The surface that the binder covered on the outer membrane lipoprotein carrier protein LolA was built mostly from β-strands, with short helices and loops alongside. It combined aromatic and aliphatic side chains with polar and charged groups.

Target sequence: MKKYLLLVTLVFTVSFSFAQDAKKLLNEVSAKVKSYDNIYIDFKWNLSNEKENVNQETRGDVTISGDKYILNMLGTTRIFDGSKMYTIVPEDEEVTISKYDPQDDREITPSKLLTFYEKGYNYKMDIVQNVKGRKIQYVKLTPIDSKAEIKDILLGIDVQTKHIYRLIQTDDNGTKYTLTVNSFKTNEPLSKTLFTFDQAKYEREGYYINKLN

The binder was a 75-residue minibinder that met this surface with two helices and several loop residues.

Starting sequence: KDFFSYLVKVAVEQLRNYIKRLSRIKKEMKKLGIKEKVKLELEGFNDIINLELDLKEIDEMKKYMKKLIRIAKEE

Here is the predicted structure of the unmutated complex.
Amino acid sequence: MKKYLLLVTLVFTVSFSFAQDAKKLLNEVSAKVKSYDNIYIDFKWNLSNEKENVNQETRGDVTISGDKYILNMLGTTRIFDGSKMYTIVPEDEEVTISKYDPQDDREITPSKLLTFYEKGYNYKMDIVQNVKGRKIQYVKLTPIDSKAEIKDILLGIDVQTKHIYRLIQTDDNGTKYTLTVNSFKTNEPLSKTLFTFDQAKYEREGYYINKLN
Amino acid sequence: KDFFSYLVKVAVEQLRNYIKRLSRIKKEMKKLGIKEKVKLELEGFNDIINLELDLKEIDEMKKYMKKLIRIAKEE
């Protein structure tokens, strides 16, 4: 009886220590990201579902400075200049201008995407992977909210740089999203107009400017 | 409210734009009596970038894109 109680206590203590190690690592990752004046990520994004026979992949890039960002993905460019969102769709020759709504949960900015793991999850150290001489530590995130539609997230971290290397989200319906970082650059010189929408340019090029409320 | 919610929103919006474009092209093909394949350039996922589609294949492609939206939105 006492031997089993001591063993249960030891197992509980060890599990708690692993959770603290994972959270400590993620705090270091978050602190590193927040230390940069700007971040540029070139990425590959995969959407798959085995039962539905879906496996789709695209590439994109994002530059983030403070709350401002420019995202290029799926033939579109999205610019947030700190006040308004601009969605540029060359295939349609259209720009949509919309206001940022901080009350809308669907309006999560790319800058928040690099720190989303800070809360709302249980954390567990997972496997280590070697990628071209780099050591990638995975952390498993399980949502605390039992009503979440996410089964888990595997977050791969380069242990030397503390940069995110890979994110693998598995949803309850079997859908899997995988983001792989091809290039992670920090504090690069940025044009003063990088996050500025040049409306006159797009009007000269024949774009329709759609202003939403 | 996670990293992929934003990317999913972007993908779903673009998939809806592709569906609308395919519908407009199908309408014009029917109006003009075009039964041959038409060439489409869509910058997107690997399997849907450079397409040559007739009227039937346009319907199949729209159905596939609606499936991607459903899977991404759980419906």
């Amino acid at each position: 009886m006492k031997k089993y109680l001591l063993l249960v206590t030891l197992v509980f203590t060890v599990s708690f220590s692993f959770a603290q190690d994972a959270k400590k690592l993620l705090n270091e990752v978050s602190a590193k990201v927040k230390s940069y004046d700007n971040i540029y990520i070139d990425f590959k994004w995969n959407l798959s579902n085995e039962k539905e026979n879906v496996n789709q992949e695209t590439r994109g890039d994002v530059t983030i400075s403070g709350d401002k960002y420019i995202l290029n993905m799926l033939g579109t460019t999205r610019i947030f200049d700190g006040s308004k969102m601009y969605t540029i769709v060359p295939e349609d020759e259209e720009v949509t201008i919309s206001k940022y709504d901080p009350q809308d949960d669907r309006e999560i900015t790319p800058s928040k995407l690099l720190t989303f793991y800070e809360k709302g999850y249980n954390y567990k150290m997972d496997i280590v992977q070697n990628v071209k001489g780099r050591k990638i530590q995975y952390v498993k995130l399980t949502p605390i909210d039992s009503k979440a539609e996410i089964k888990d997230i595997l977050l791969g971290i380069d242990v030397q740089t503390k940069h995110i290397y890979r994110l693998i989200q598995t949803d309850d319906n079997g859908t899997k999203y995988t983001l792989t970082v091809n290039s992670f650059k920090t504090n690069e010189p940025l044009s003063k107009t990088l996050f500025t929408f040049d409306q006159a340019k797009y009007e000269r090029e024949g774009y329709y400017i759609n202003k939403l409320n | 409210k996670d990293f992929f919610s934003y990317l999913v929103k972007v993908a779903v919006e673009q998939l809806r734009n592709y569906i609308k474009r395919l519908s407009r092209i199908k309408k014009e093909m029917k109006k003009l009596g075009i039964k041959e394949k038409v060439k489409l350039e869509l910058e997107g996922f690997n399997d849907i970038i450079n397409l040559e589609l007739d009227l039937k294949e346009i319907d199949e492609m729209k159905k596939y894109m609606k499936k991607l939206i459903r899977i991404a939105k759980e419906e």

All structures and binding effects described here were inferred by computation, not observed in experiments. Each trial mutated the best binder so far, called the parent, and was judged against it.

## Trial 1: K9W

Lys9, in the binder's first helix, only grazed target Glu107. With K9W, predicted binding moved in neither direction. The tryptophan rested against target Arg78, and binder Glu74 reached target Asn173, but these contacts apparently added little. The parent was kept.

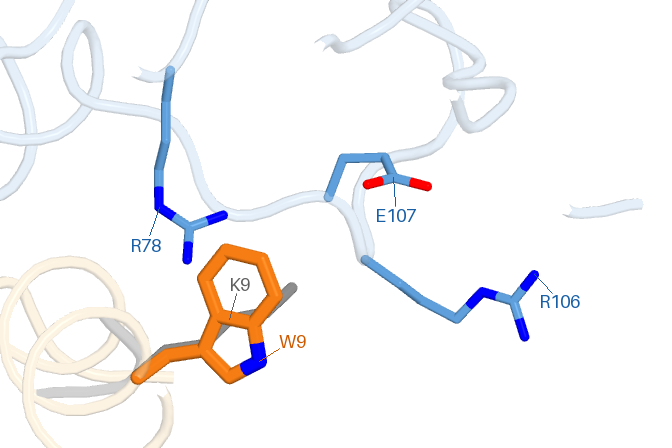
K9W near target Arg78 and Glu107, with the old side chain gray, the new one orange and target residues blue. Dashes in these pictures mark polar contacts in a single prediction; a bond that most other predictions lack is treated as absent in the text.

## Trial 2: D47L

Asp47, in a binder loop, formed a hydrogen bond with target Gln56. In the model, D47L left the binder far worse at binding, and it was not retained. The variant could not be placed reliably on the target, so its contacts were unknown. A leucine side chain cannot form hydrogen bonds, which may explain part of the loss.

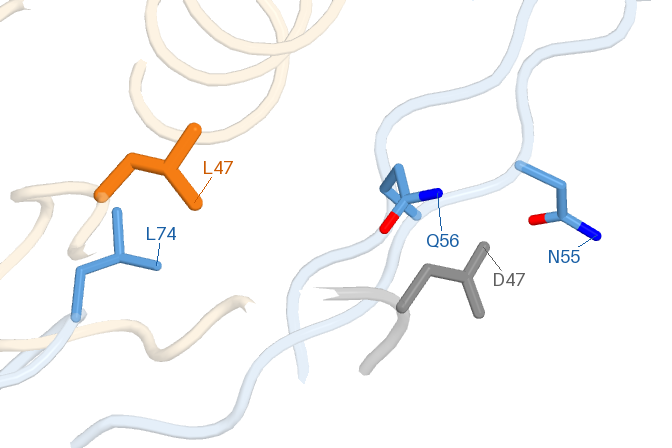
D47L, laid onto the parent's pose, near target Asn55, Gln56 and Leu74.

## Trial 3: N17H

Asn17, in the binder's first helix, lay just within reach of target Asp92. If N17H was made, the binder was predicted to bind about equally well. Histidine formed a hydrogen bond to that aspartate, perhaps worth little more than the bonds to water it would replace. The parent stood.

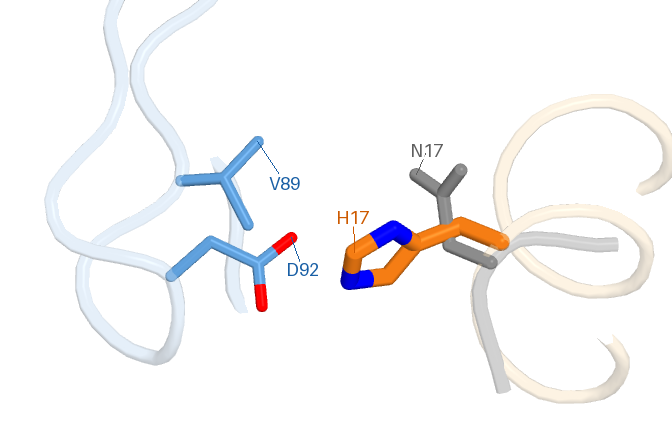
N17H beside target Val89 and Asp92.

## Trial 4: V8K and A72L

Val8, in the binder's first helix, lay against target Trp45 and Tyr177, while Ala72, in its second, made a backbone hydrogen bond to the same tyrosine. The variant carrying V8K and A72L showed a predicted gain in affinity and became the parent. Lys8 still touched target Tyr177, and Leu72 packed against target Trp45 and Leu47. The larger leucine plausibly buried more nonpolar surface, but neither mutation was tested alone, so the credit belonged to the pair.

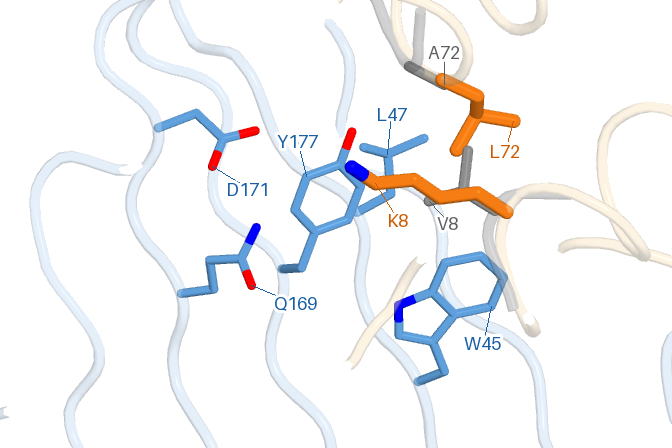
V8K and A72L with target Trp45, Leu47 and Tyr177.

## Trial 5: N46V

Binder loop residue Asn46 lay against target Glu57 and bonded to its backbone through both main chain and side chain. N46V seemed to leave predicted affinity lower, and it was dropped. Valine kept the packing and the main-chain bond but lost the other bond, and neighbouring binder Asp47 lost its hold on target Gln56. The asparagine probably helped to organize this small polar network.

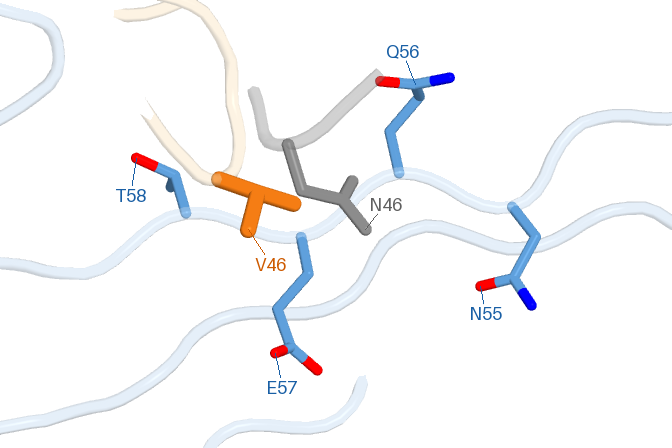
N46V alongside target Gln56, Glu57 and Thr58.

## Trial 6: F3P

Phe3, in the binder's N-terminal loop, touched target Leu113, Phe116, Leu167 and Leu179. With F3P, the direction of predicted binding was upward, and the variant became the parent. Proline sat against target Phe116 and Ile153, and its neighbours rearranged. Binder Lys1 traded contact with target Ile108 for a backbone hydrogen bond to target Tyr121, while binder Phe4 and Tyr6 reached target Leu113 and Thr109, respectively. Binder Asp2 loosened its hold on target Ile150 and Gln169. Proline restricts the backbone and may have favored a better-fitting loop shape.

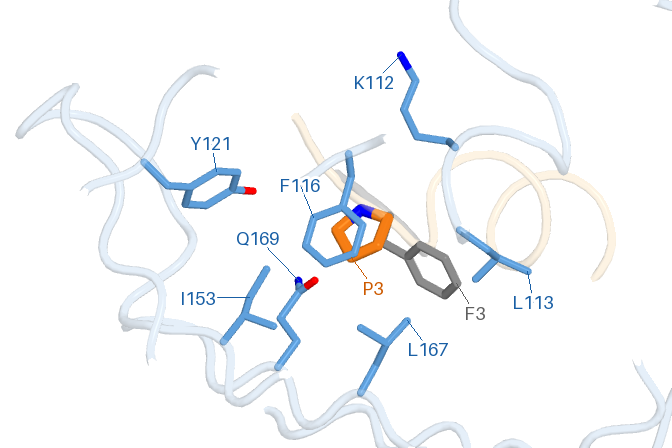
F3P among target Leu113, Phe116, Tyr121 and Ile153.

## Trial 7: F4R

Phe4, in the same binder loop, nestled among target Trp45, Leu113, Leu167, Gln169, Tyr177 and Leu179. As modelled, F4R appeared to make the binder far worse at binding, and the parent was kept. Arginine formed a salt bridge with target Asp171 but retained only Gln169 and Tyr177 of the former partners. Binder Leu7 and Val10 also lost contact with target Phe43 and Leu71, respectively. A charge in such nonpolar surroundings probably cost more than the salt bridge repaid.

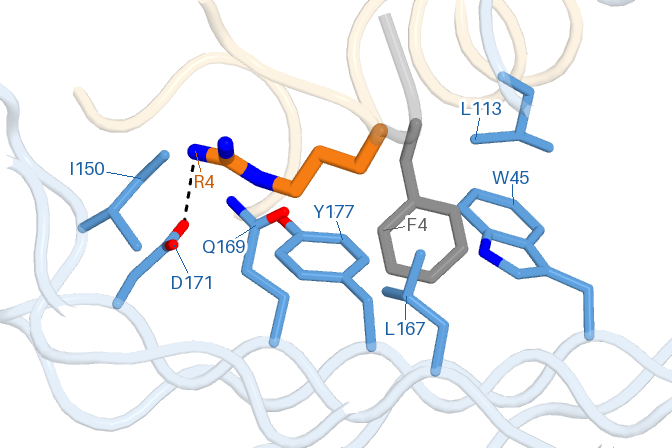
F4R with target Trp45, Gln169, Asp171 and Tyr177.

## Trial 8: L7F

Leu7, in the binder's first helix, contacted target Phe43, Trp45 and Met73. With L7F in place, the binder was expected to bind about as well as before. Phenylalanine kept those partners and added target Leu179, but among other shifts, binder Val10 parted from target Leu71. Gains and losses may have cancelled, and the parent was unchanged.

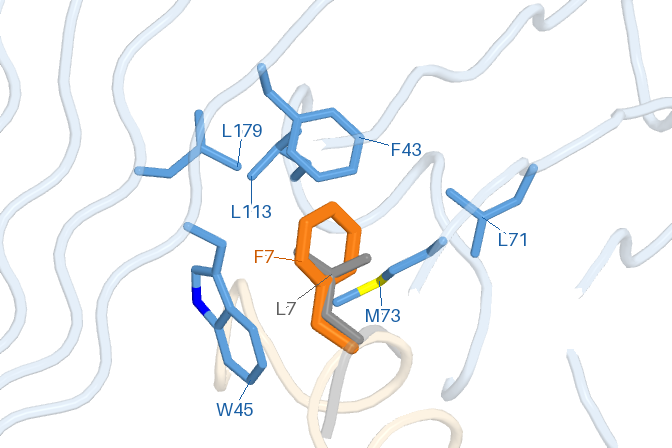
L7F among target Phe43, Trp45, Met73 and Leu179.

## Trial 9: V10I and E74G

Val10, in the binder's first helix, touched target Leu71, Met73 and Arg78, while Glu74, near its C-terminus, merely brushed target Glu149. The variant with V10I and E74G came out roughly level in predicted affinity and was not carried forward. Isoleucine met the same partners as valine, and glycine remained at the fringe, suggesting that neither changed the fit much.

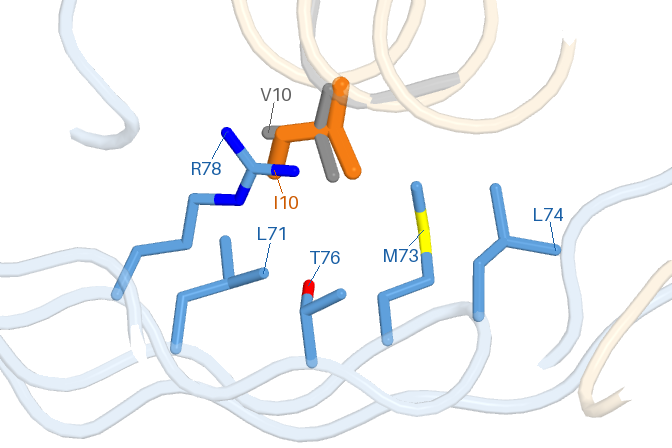
V10I beside target Leu71, Met73 and Arg78.

## Trial 10: Y6L

Tyr6, early in the binder's first helix, lay against target Tyr69, Leu71, Ile108, Thr109 and Pro110. Y6L seemed to leave computed affinity about where it was, so the parent stayed. Leucine preserved all these contacts and reached target Arg78, although binder Val10 lost some packing. The site apparently needed nonpolar bulk more than an aromatic ring.

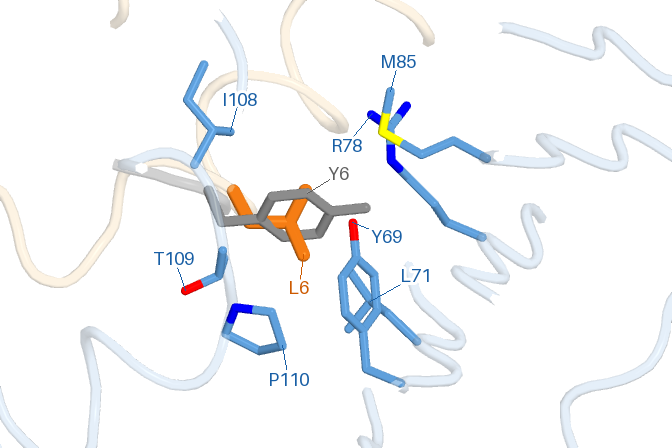
Y6L among target Tyr69, Leu71, Ile108 and Pro110.

## Trial 11: F4Q

Binder Phe4 still occupied the patch formed by target Trp45, Leu113, Leu167, Gln169, Tyr177 and Leu179. For F4Q, predicted binding showed no clear movement up or down, and phenylalanine was retained. Glutamine gave up the leucine contacts, stayed against target Gln169 and Tyr177, and hydrogen-bonded to target Trp45. Binder Asp2 and Pro3 also gained contacts. These may have compensated, and the contrast with arginine suggested that charge or length, more than loss of the ring, had caused the earlier penalty.

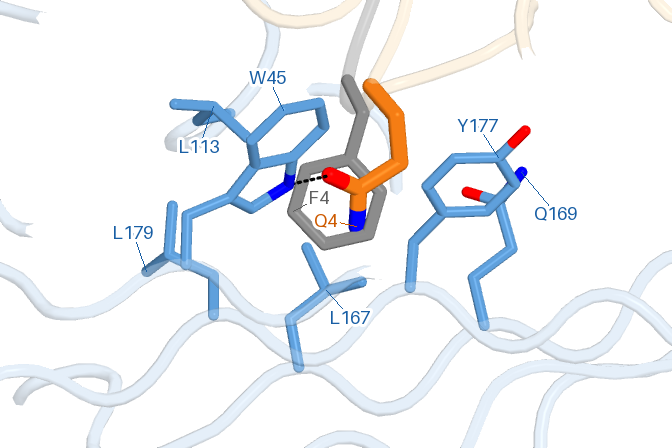
F4Q with target Trp45, Gln169 and Tyr177.

## Trial 12: L7F and E43K

Binder Leu7 rested on target Phe43, Trp45 and Met73, and binder loop residue Glu43 on target Gly75. In the model, L7F with E43K left the binder neither clearly better nor worse at binding, and neither mutation was kept. Phenylalanine added target Leu113 and Leu179, and lysine still touched target Gly75, while binder Tyr18 and Asn46 lost hydrogen bonds to the target backbone. Since L7F alone had been neutral, the charge reversal seemed to matter little.

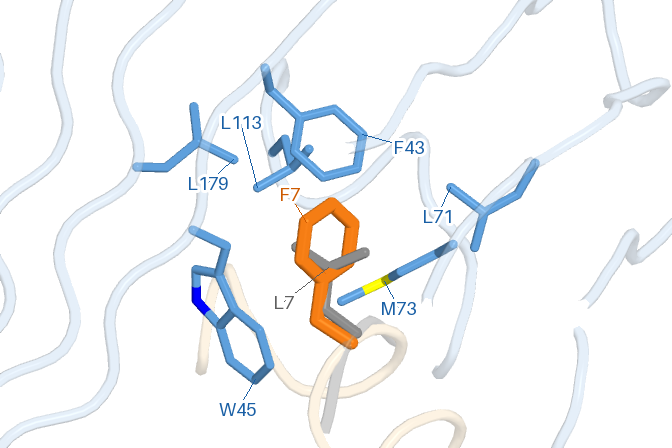
L7F with target Phe43, Trp45, Leu113 and Leu179.

## Trial 13: Y18L

Tyr18, in the binder's first helix, hydrogen-bonded to the backbone of target Leu74. If Y18L was made, binding was predicted to be about equally good. Leucine lost the bond and only skimmed target Glu91, which implied that the tyrosine's bond had contributed little. The parent remained.

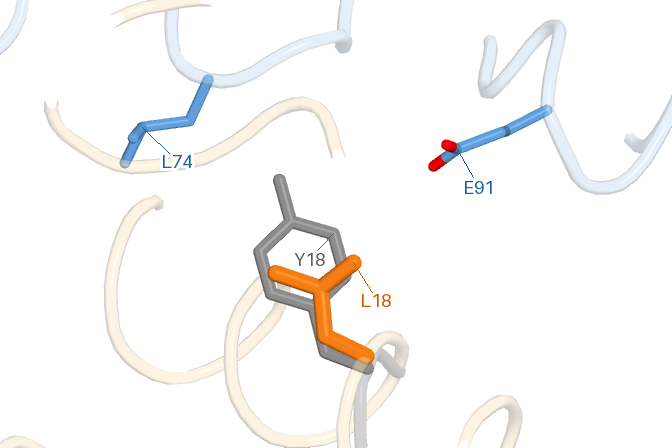
Y18L near target Leu74 and Glu91.

## Trial 14: D2T

Asp2, in the binder's N-terminal loop, made only glancing contact with target Lys112, Ile150 and Gln169. The D2T variant was near parity in predicted affinity and was not adopted. Threonine settled against target Ile150, but binder Lys1 lost its backbone bond to target Tyr121, possibly an even exchange.

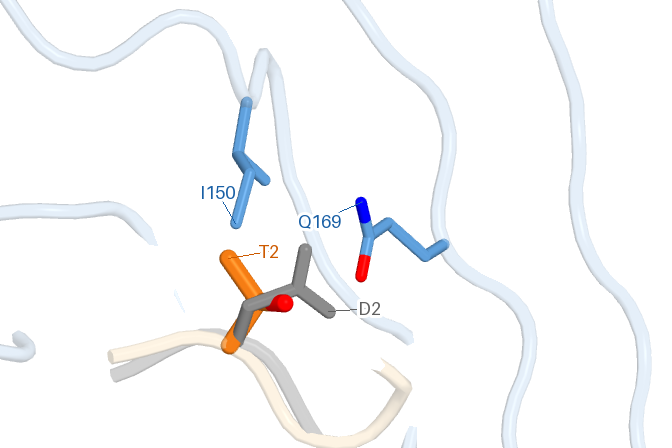
D2T beside target Ile150 and Gln169.

## Trial 15: Y18W

Binder Tyr18 still made its hydrogen bond to the backbone of target Leu74. Y18W seemed to leave predicted affinity higher, and it was carried forward. Tryptophan packed against that leucine and hydrogen-bonded to target Glu91. Binder Phe45 also gained contact with target Trp45, and binder Asp47 a backbone bond to target Gln56. The indole probably helped by supplying a broad nonpolar face and a hydrogen bond together, which neither tyrosine nor leucine had done here.

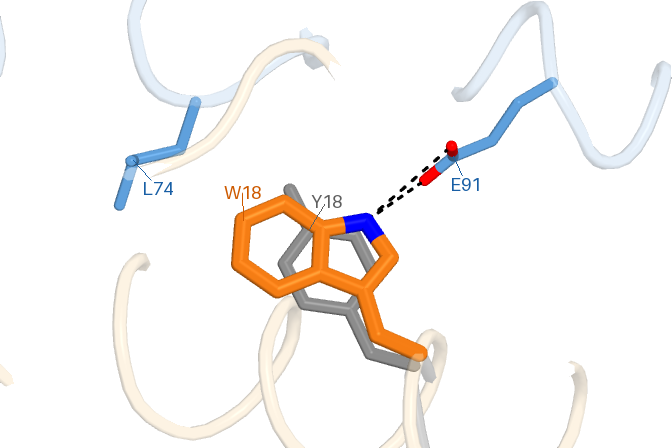
Y18W near target Leu74 and Glu91.

## The resulting design

The best design carried F3P, V8K, Y18W and A72L. It was predicted to bind far better than the start, and its interface was modelled with confidence.

Final sequence: KDPFSYLKKVAVEQLRNWIKRLSRIKKEMKKLGIKEKVKLELEGFNDIINLELDLKEIDEMKKYMKKLIRILKEE

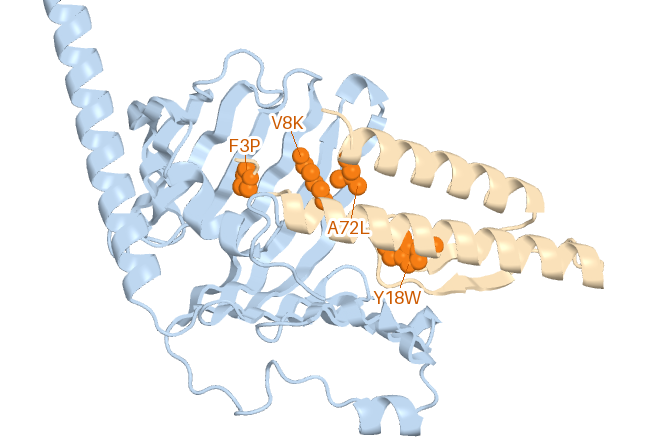
The whole final complex, with the target pale blue, the binder pale orange and the side chains that differ from the start as orange spheres.

## What the target favored

The predictions favored largely nonpolar packing from the binder's N-terminal loop and first helix, where Phe4, Tyr6, Leu7 and Val10 covered the surface around target Trp45, Leu71 and Met73. Leucine at binder position 6, phenylalanine at 7 and even glutamine at 4 were tolerated without benefit. Proline was preferred to phenylalanine at 3, tryptophan did best of the residues tried at 18, and Lys8 with Leu72 was favored as a pair.

Polar contacts complemented this packing. Binder Asn46 and Asp47 appeared to need their hydrogen-bonding side chains to hold the target strand at Gln56 and Glu57. Binder Glu13, Arg21 and Arg70 formed salt bridges with target Arg78, Glu91 and Glu52, respectively, and binder Phe45, Tyr64, Leu68 and Ile71 added packing, though none of these was varied.

The predictions argued against arginine at binder position 4 and against aliphatic replacements at 46 and 47. Extra contacts at the margins, at binder positions 2, 9 and 17, brought no clear gain in predicted affinity.